The target is a late competence development ComFB family protein from a Bacillota bacterium, possibly a single domain of it.

Target sequence: MDLTLLKVENRWQKLVEDVVERFLAEGSFSCSCSKCRTDVAAIALNSLPPDYVPVEYAGELAASGEDLLGRLIQAEDAALKALELVNKAPHHSGASQNALINSNEELVRTVLAEVLEHNQEQTWTKPQLSWALAYSLRELAPKYTTTPKGDAYARVEEIHPSSMAAIYVAVHKALKRVQAEFSTR

Starting binder sequence: MSKKELIKLLKKAIKKLDKYVKELIKEVKKQSKDDKGSKDLIKIIKKQAKRRIDLFKAFIKKLKKQK

Computed backbone of the complex, before any changes:
């Protein structure tokens, strides 16, 4: 199965991006270049516990009104702390990048494909695999970057063994969780 | 790059991969709380490493037959 067709989203990303847009409109940035804006979003997202869901199920997991307000406050706090850091020490150069990518996503997809190949006797549905991907990413400290160099093209052996082991363990735990949850549904 | 240099590079890649895999297995055992799960992951890691090593060895063998 081509796991690149599985779509997941971190529900923090939209909230953080909305707060960053508000900061931009208010003139709160010392430098409002594309790099500085994206750095604020990346730093903020890296400080939040990742909340991945499959995109087709995002509406089924909508939070209550009270939970949404609490999440908006959390996103604003994370973005404010990130803004303070970037305003003090901007890391812009001549090049900028607008892509906001959690480098764990490609590594998790790679490991998930390896595990599925090993266990070809088990059949998995698209919803099960989408949740396995989402749960795996929730288990890992997020690594958002504004330069996807290396992460998109790096071989597994080029990642520190402790980080790579965490990805294998996260994928294994996620598949067990999905099996348990779908067997009781 | 010469044929001799490429063979040398491939041999170094095999040694580097062997070392990396040993470290990866240590970390999986350390981080996993589930003994059965860690055994399954170790099998997967070893199988993927063997495939890549065998591919490199096949390339070395092919290069040694060429002029």
């Amino acid at each position: 199965m081509d796991l690149t067709l599985l779509k997941v989203e971190n529900r923090w990303q939209k909230l953080v991006e909305d707060v960053v847009e508000r900061f931009l409109a208010e003139g709160s940035f010392s430098c409002s270049c594309s790099k500085c804006r994206t750095d604020v979003a990346a730093i903020a997202l890296n400080s939040l516990p990742p909340d991945y869901v499959p995109v087709e199920y995002a509406g089924e997991l909508a939070a209550s009104g009270e939970d949404l307000l609490g999440r908006l406050i959390q996103a604003e706090d994370a973005a404010l702390k990130a803004l303070e850091l970037v305003n003090k020490a901007p890391h812009h150069s001549g090049a900028s990048q607008n892509a906001l990518i959690n480098s764990n996503e490609e590594l998790v997809r790679t490991v998930l494909a390896e595990v599925l190949e090993h266990n070809q006797e088990q059949t998995w549905t698209k919803p099960q695999l989408s949740w396995a991907l989402a749960y795996s990413l929730r288990e890992l400290a997020p690594k958002y970057t504004t330069t996807p160099k290396g992460d998109a093209y790096a071989r597994v052996e080029e990642i520190h063994p402790s980080s790579m082991a965490a990805i294998y363990v996260a994928v294994h735990k996620a598949l067990k969780r999905v099996q348990a949850e779908f067997s009781t549904r | 790059m010469s044929k001799k240099e490429l063979i040398k590079l491939l041999k170094k890649a095999i040694k580097k991969l062997d070392k990396y895999v040993k470290e990866l297995i240590k970390e999986v055992k350390k981080q996993s709380k589930d003994d059965k799960g860690s055994k399954d992951l170790i099998k997967i890691i070893k199988k993927q490493a063997k495939r890549r090593i065998d591919l490199f060895k096949a390339f070395i063998k092919k290069l040694k037959k060429q002029k």

All structures and binding effects described here were predicted by computation, and none was measured in a laboratory.

The first design carried L24T, in the binder's first helix, where leucine lay against target M164, A165 and Y168. It ranked far lower than the starting binder, which remained the reference. No reliable bound arrangement emerged. Threonine is shorter and more polar than leucine, and in this setting it may have covered the nonpolar patch too poorly.

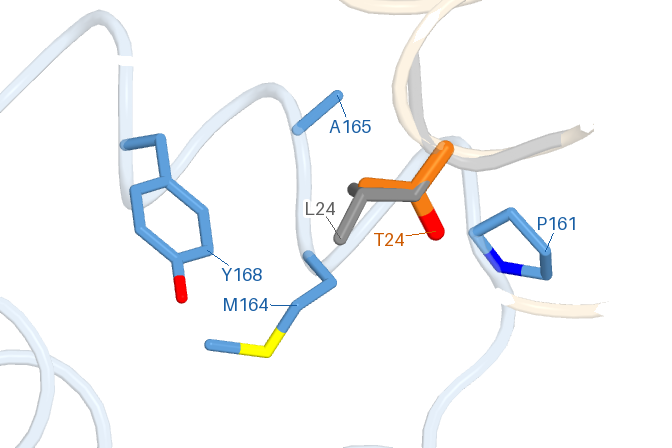
L24T overlaid on the earlier pose near target P161, M164, A165 and Y168, with the old side chain gray, the new one orange and target residues blue. These views use one predicted model apiece and draw its polar contacts as dashes; the description keeps to bonds found in a majority of the models.

The next substitution, K33I, replaced a lysine in the loop between the binder's helices that had no lasting contact with the target. Computed binding went up, and this design became the reference. I33 rested on target V169 and H172, probably offering them a better nonpolar partner than a flexible, charged lysine. The surroundings adjusted too. Binder D34 gained a hydrogen bond to H172, and binder Q31 reached V169 while losing its contact with A165 and its hydrogen bond to the S162 backbone. Binder L24 no longer touched Y168.

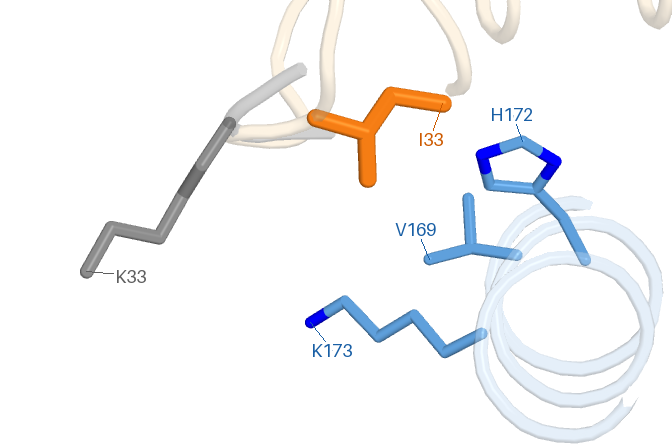
K33I beside target V169, H172 and K173.

E23D and G37Y were made together. In the first helix, E23 had leaned on target P161, while G37 in the second helix only grazed target H172. The design was predicted to bind much worse and was set aside. It had no dependable pose, so neither substitution could be singled out. Aspartate may have been too short to reach the proline, or tyrosine too bulky for a place occupied by glycine.

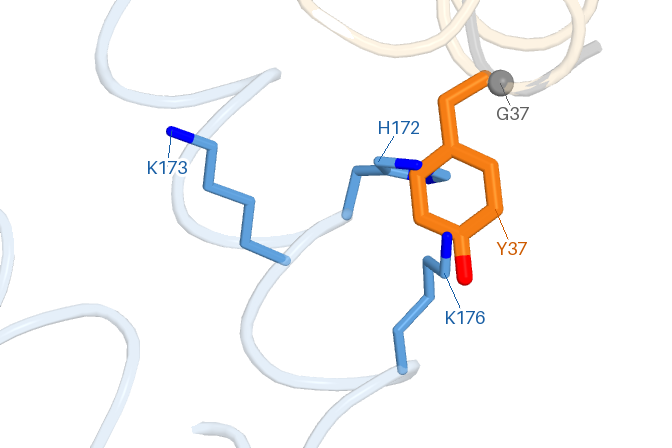
G37Y overlaid on the earlier pose, with target H172, K173 and K176.

Another design combined L41Y and Q48H in the second helix. L41 had nestled against target Y168, V169 and H172, and Q48 against target E114. The pair was expected to reduce affinity sharply, and the reference was kept. The binder could not be placed with confidence. Crowding by the larger tyrosine was a plausible cause, although the histidine could also have contributed.

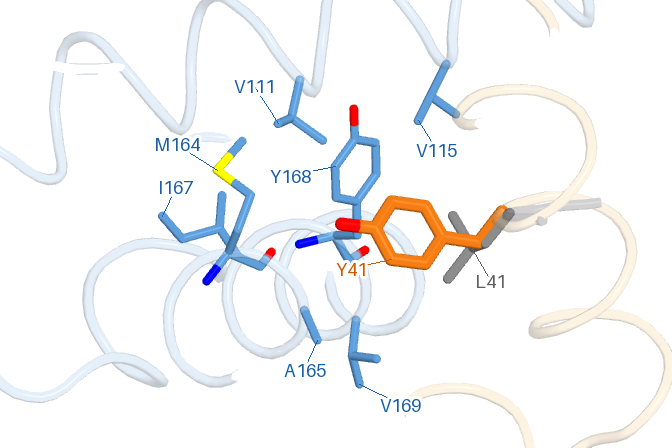
L41Y overlaid on the earlier pose among target V111, V115, M164, A165, I167, Y168 and V169.

I45E changed a second-helix isoleucine that lay on the ring of target Y168. Computed binding fell steeply, and the substitution was dropped. No convincing complex was obtained. Glutamate probably removed a well-fitting nonpolar contact while bringing a charge, costly to strip of water, close to the aromatic ring.

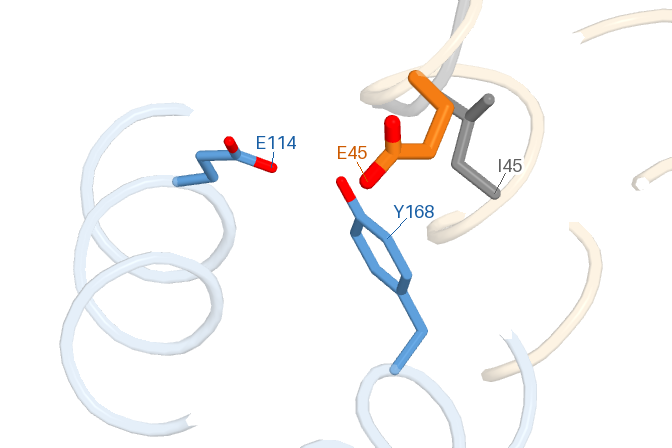
I45E overlaid on the earlier pose near target E114 and Y168.

L24F was paired with D40S. Binder L24 now touched target M164 and A165, and D40, in the second helix, just brushed target H118. This design ranked far below the reference and was not kept. Its placement on the target was uncertain. A rigid phenyl ring may have been too large for the space at position 24, but its effect could not be separated from that of the serine.

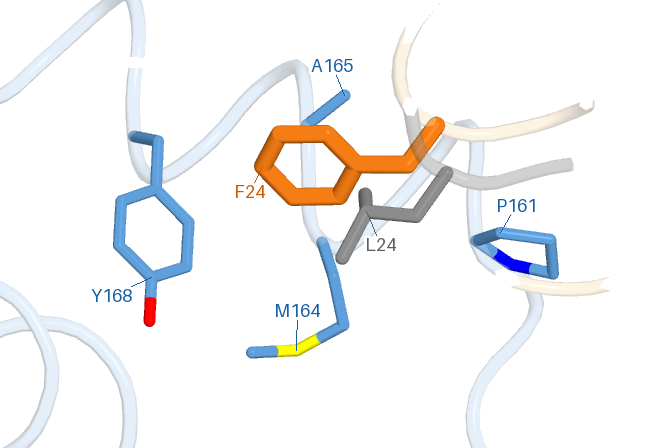
L24F near target P161, M164, A165 and Y168.

R52V replaced a second-helix arginine that formed a salt bridge with target E157. Computed binding was essentially unchanged, so the reference stayed. V52 made no persistent target contact. Elsewhere, binder Q31 and I33 lost touch with V169, while Q31 regained A165 and formed hydrogen bonds to the backbone of target S162 and A166. The salt bridge may have been worth little, as is common when water competes for the charges, or the new contacts may have offset its loss.

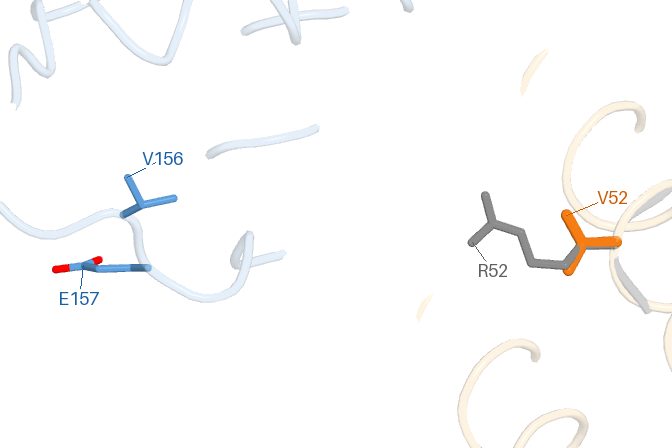
R52V with target V156 and E157.

Y20G removed a first-helix side chain that donated a hydrogen bond to the backbone of target I159 and lay against P161. The design was predicted to bind far worse and was discarded. No trustworthy pose remained. Tyrosine suits such a site because its ring can cover a proline while its hydroxyl reaches an exposed backbone. Glycine can do neither, and it may also have loosened the helix.

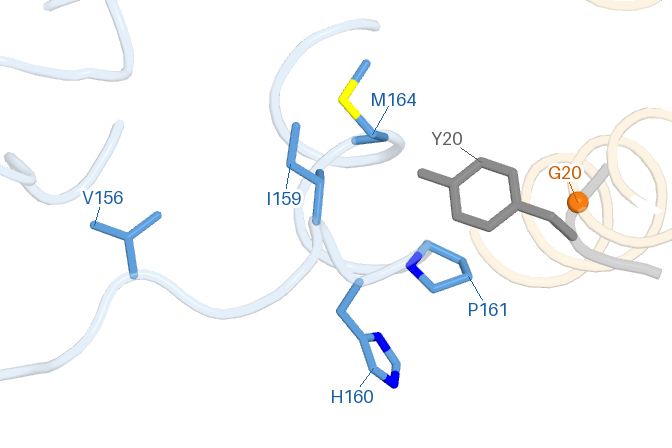
Y20G near target V156, I159, H160, P161 and M164.

D40M and I45V came next, at the aspartate that skimmed target H118 and the isoleucine that rested on target Y168. Together they ranked much lower, leaving the reference in place. Neither M40 nor V45 held a steady contact with the target. A shorter side chain at position 45 might have weakened the seating of the helix, but this design alone could not apportion the loss.

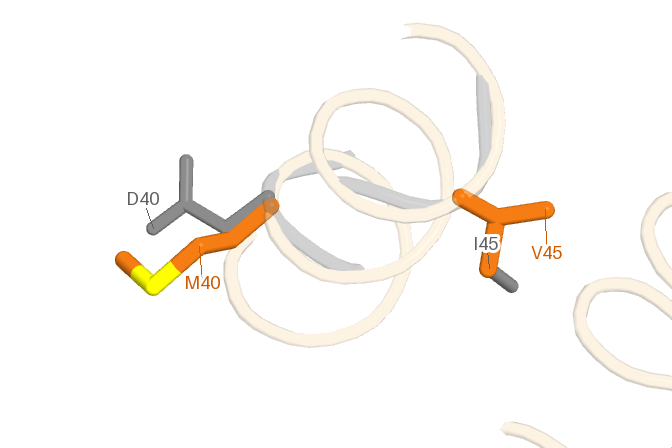
I45V and D40M with the old binder overlaid on the new pose, where no target residue is close enough to be drawn.

D40M was then combined with A13S. Binder A13, in the first helix, had no regular target contact, and D40 had only its glancing one with H118. This combination was expected to enhance affinity, and it became the reference, with K33I retained. S13 remained out of contact, whereas M40 settled against target H118. A long, flexible, nonpolar methionine can cover a histidine ring more fully than aspartate can. That made D40M the likelier source of the gain, though neither substitution was tested alone.

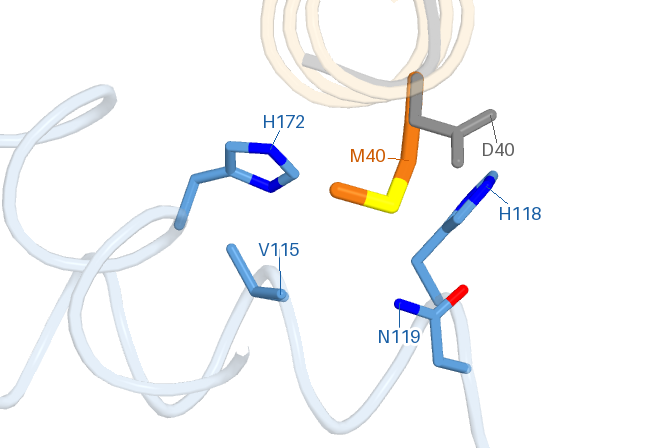
D40M among target V115, H118, N119 and H172.

L24T was tried on this reference, in which the leucine touched target M164 and A165. The design ranked about level with the reference and was not adopted. T24 kept the same partners, presumably through its methyl group. The contrast with the first design suggested that the cost depended on context: the leucine no longer reached Y168, and added contacts elsewhere may have made the interface more forgiving.

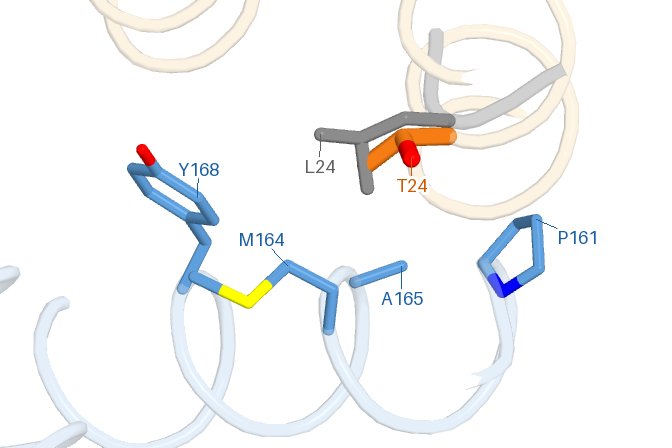
L24T beside target P161, M164, A165 and Y168.

I45V was next made alone, shortening the binder side chain on target Y168 by one carbon. Computed binding went down sharply, so isoleucine was retained. V45 still touched Y168, but a contact that binder K43 made with target H118 in the reference disappeared. These small differences did not fully explain so large a loss, although the helix may have needed isoleucine's full length to sit properly. The result also pointed to I45V as the likely liability in its earlier pairing with D40M.

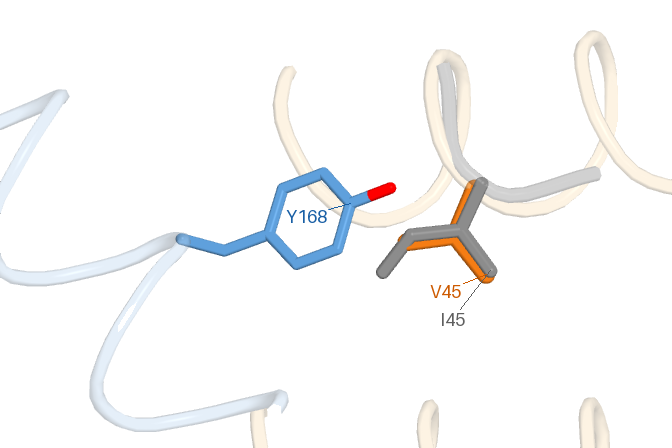
I45V next to target Y168.

Y20S was introduced with F56Y. Binder Y20 had its hydrogen bond to the target I159 backbone and its contact with P161, while F56, in the second helix, had no stable target partner. The design was predicted to bind much worse and was not carried forward. S20 lost the hydrogen bond and scarcely reached P161, and Y56 gained no contact. Serine's hydroxyl probably sat too close to the binder's helix to stand in for tyrosine's, though an indirect effect of F56Y could not be excluded.

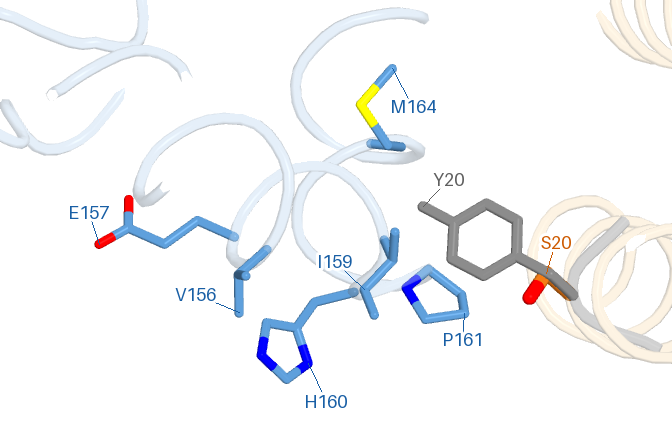
Y20S near target V156, E157, I159, H160, P161 and M164.

D34E lengthened a binder loop residue that formed a hydrogen bond with target H172 and a salt bridge with target K176. It was expected to reduce affinity greatly, and the reference stood. The modelling yielded no credible bound position. Because the charge was preserved, geometry was the likely cause: an extra methylene could have displaced the carboxylate from its partners or altered the shape of the loop.

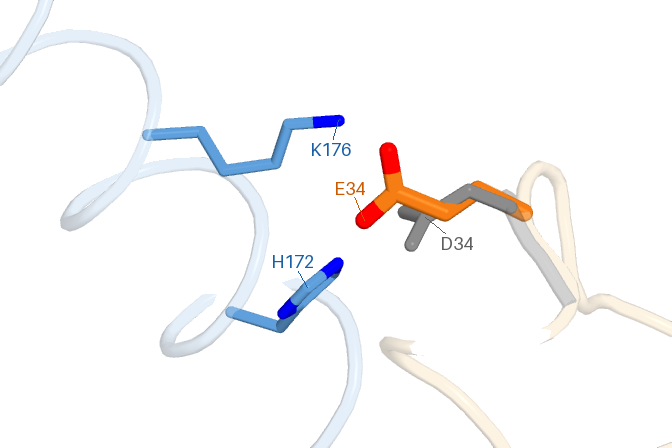
D34E overlaid on the earlier pose with target H172 and K176.

Y20S and L24T were combined in the first helix, where Y20 engaged target I159 and P161 and L24 met target M164 and A165. The design ranked far lower and was not retained. T24 preserved its contacts, but S20 lacked the backbone hydrogen bond and made only fleeting contact with P161, which binder E27 also ceased to touch. Since L24T alone had made little difference on this reference, loss of the tyrosine was the probable cause, consistent with the glycine result.

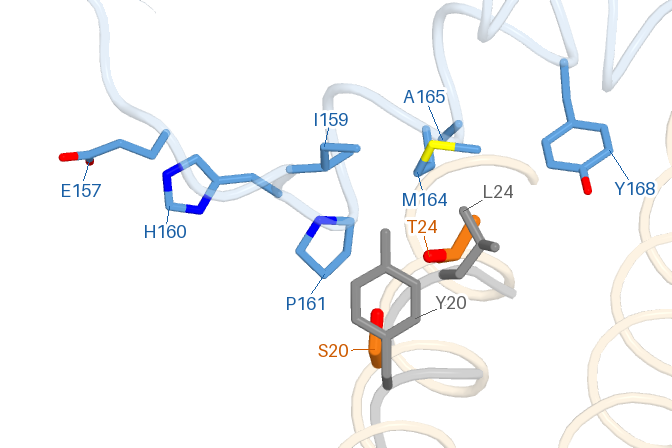
L24T and Y20S near target E157, I159, H160, P161, M164, A165 and Y168.

The best design overall carried A13S, K33I and D40M. It ranked far higher than the starting binder, and its interface was predicted with confidence.

Final binder sequence: MSKKELIKLLKKSIKKLDKYVKELIKEVKKQSIDDKGSKMLIKIIKKQAKRRIDLFKAFIKKLKKQK

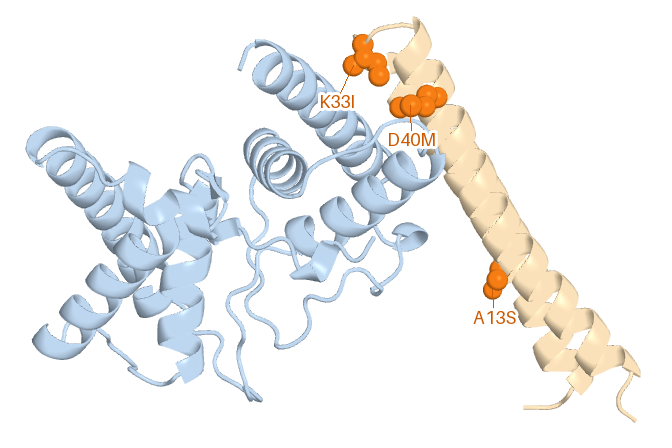
The whole final complex, with the target pale blue, the binder pale orange and the side chains that differ from the start as orange spheres.

The predictions favored a binder with closely fitted nonpolar side chains along the target helix that runs from P161 to K176. They favored isoleucine at binder position 45 against Y168, and isoleucine at 33 against V169 and H172, a surface shared with binder L41. Methionine at 40, seen in the best design together with S13, extended the coverage of target H118 beside binder I44. Leucine at 24, facing M164 and A165, was the safer choice, with threonine tolerated only in the improved background.

Among polar contacts, the predictions favored exact reach: tyrosine at binder position 20 for the target I159 backbone and P161, and aspartate at 34 for H172 and K176. The salt bridge from binder R52 to target E157 appeared dispensable. The substitutions to avoid were small residues at 20, valine or glutamate at 45, and glutamate at 34. New aromatic rings at 24, 37 and 41 also appeared risky, although each was tried only alongside another substitution.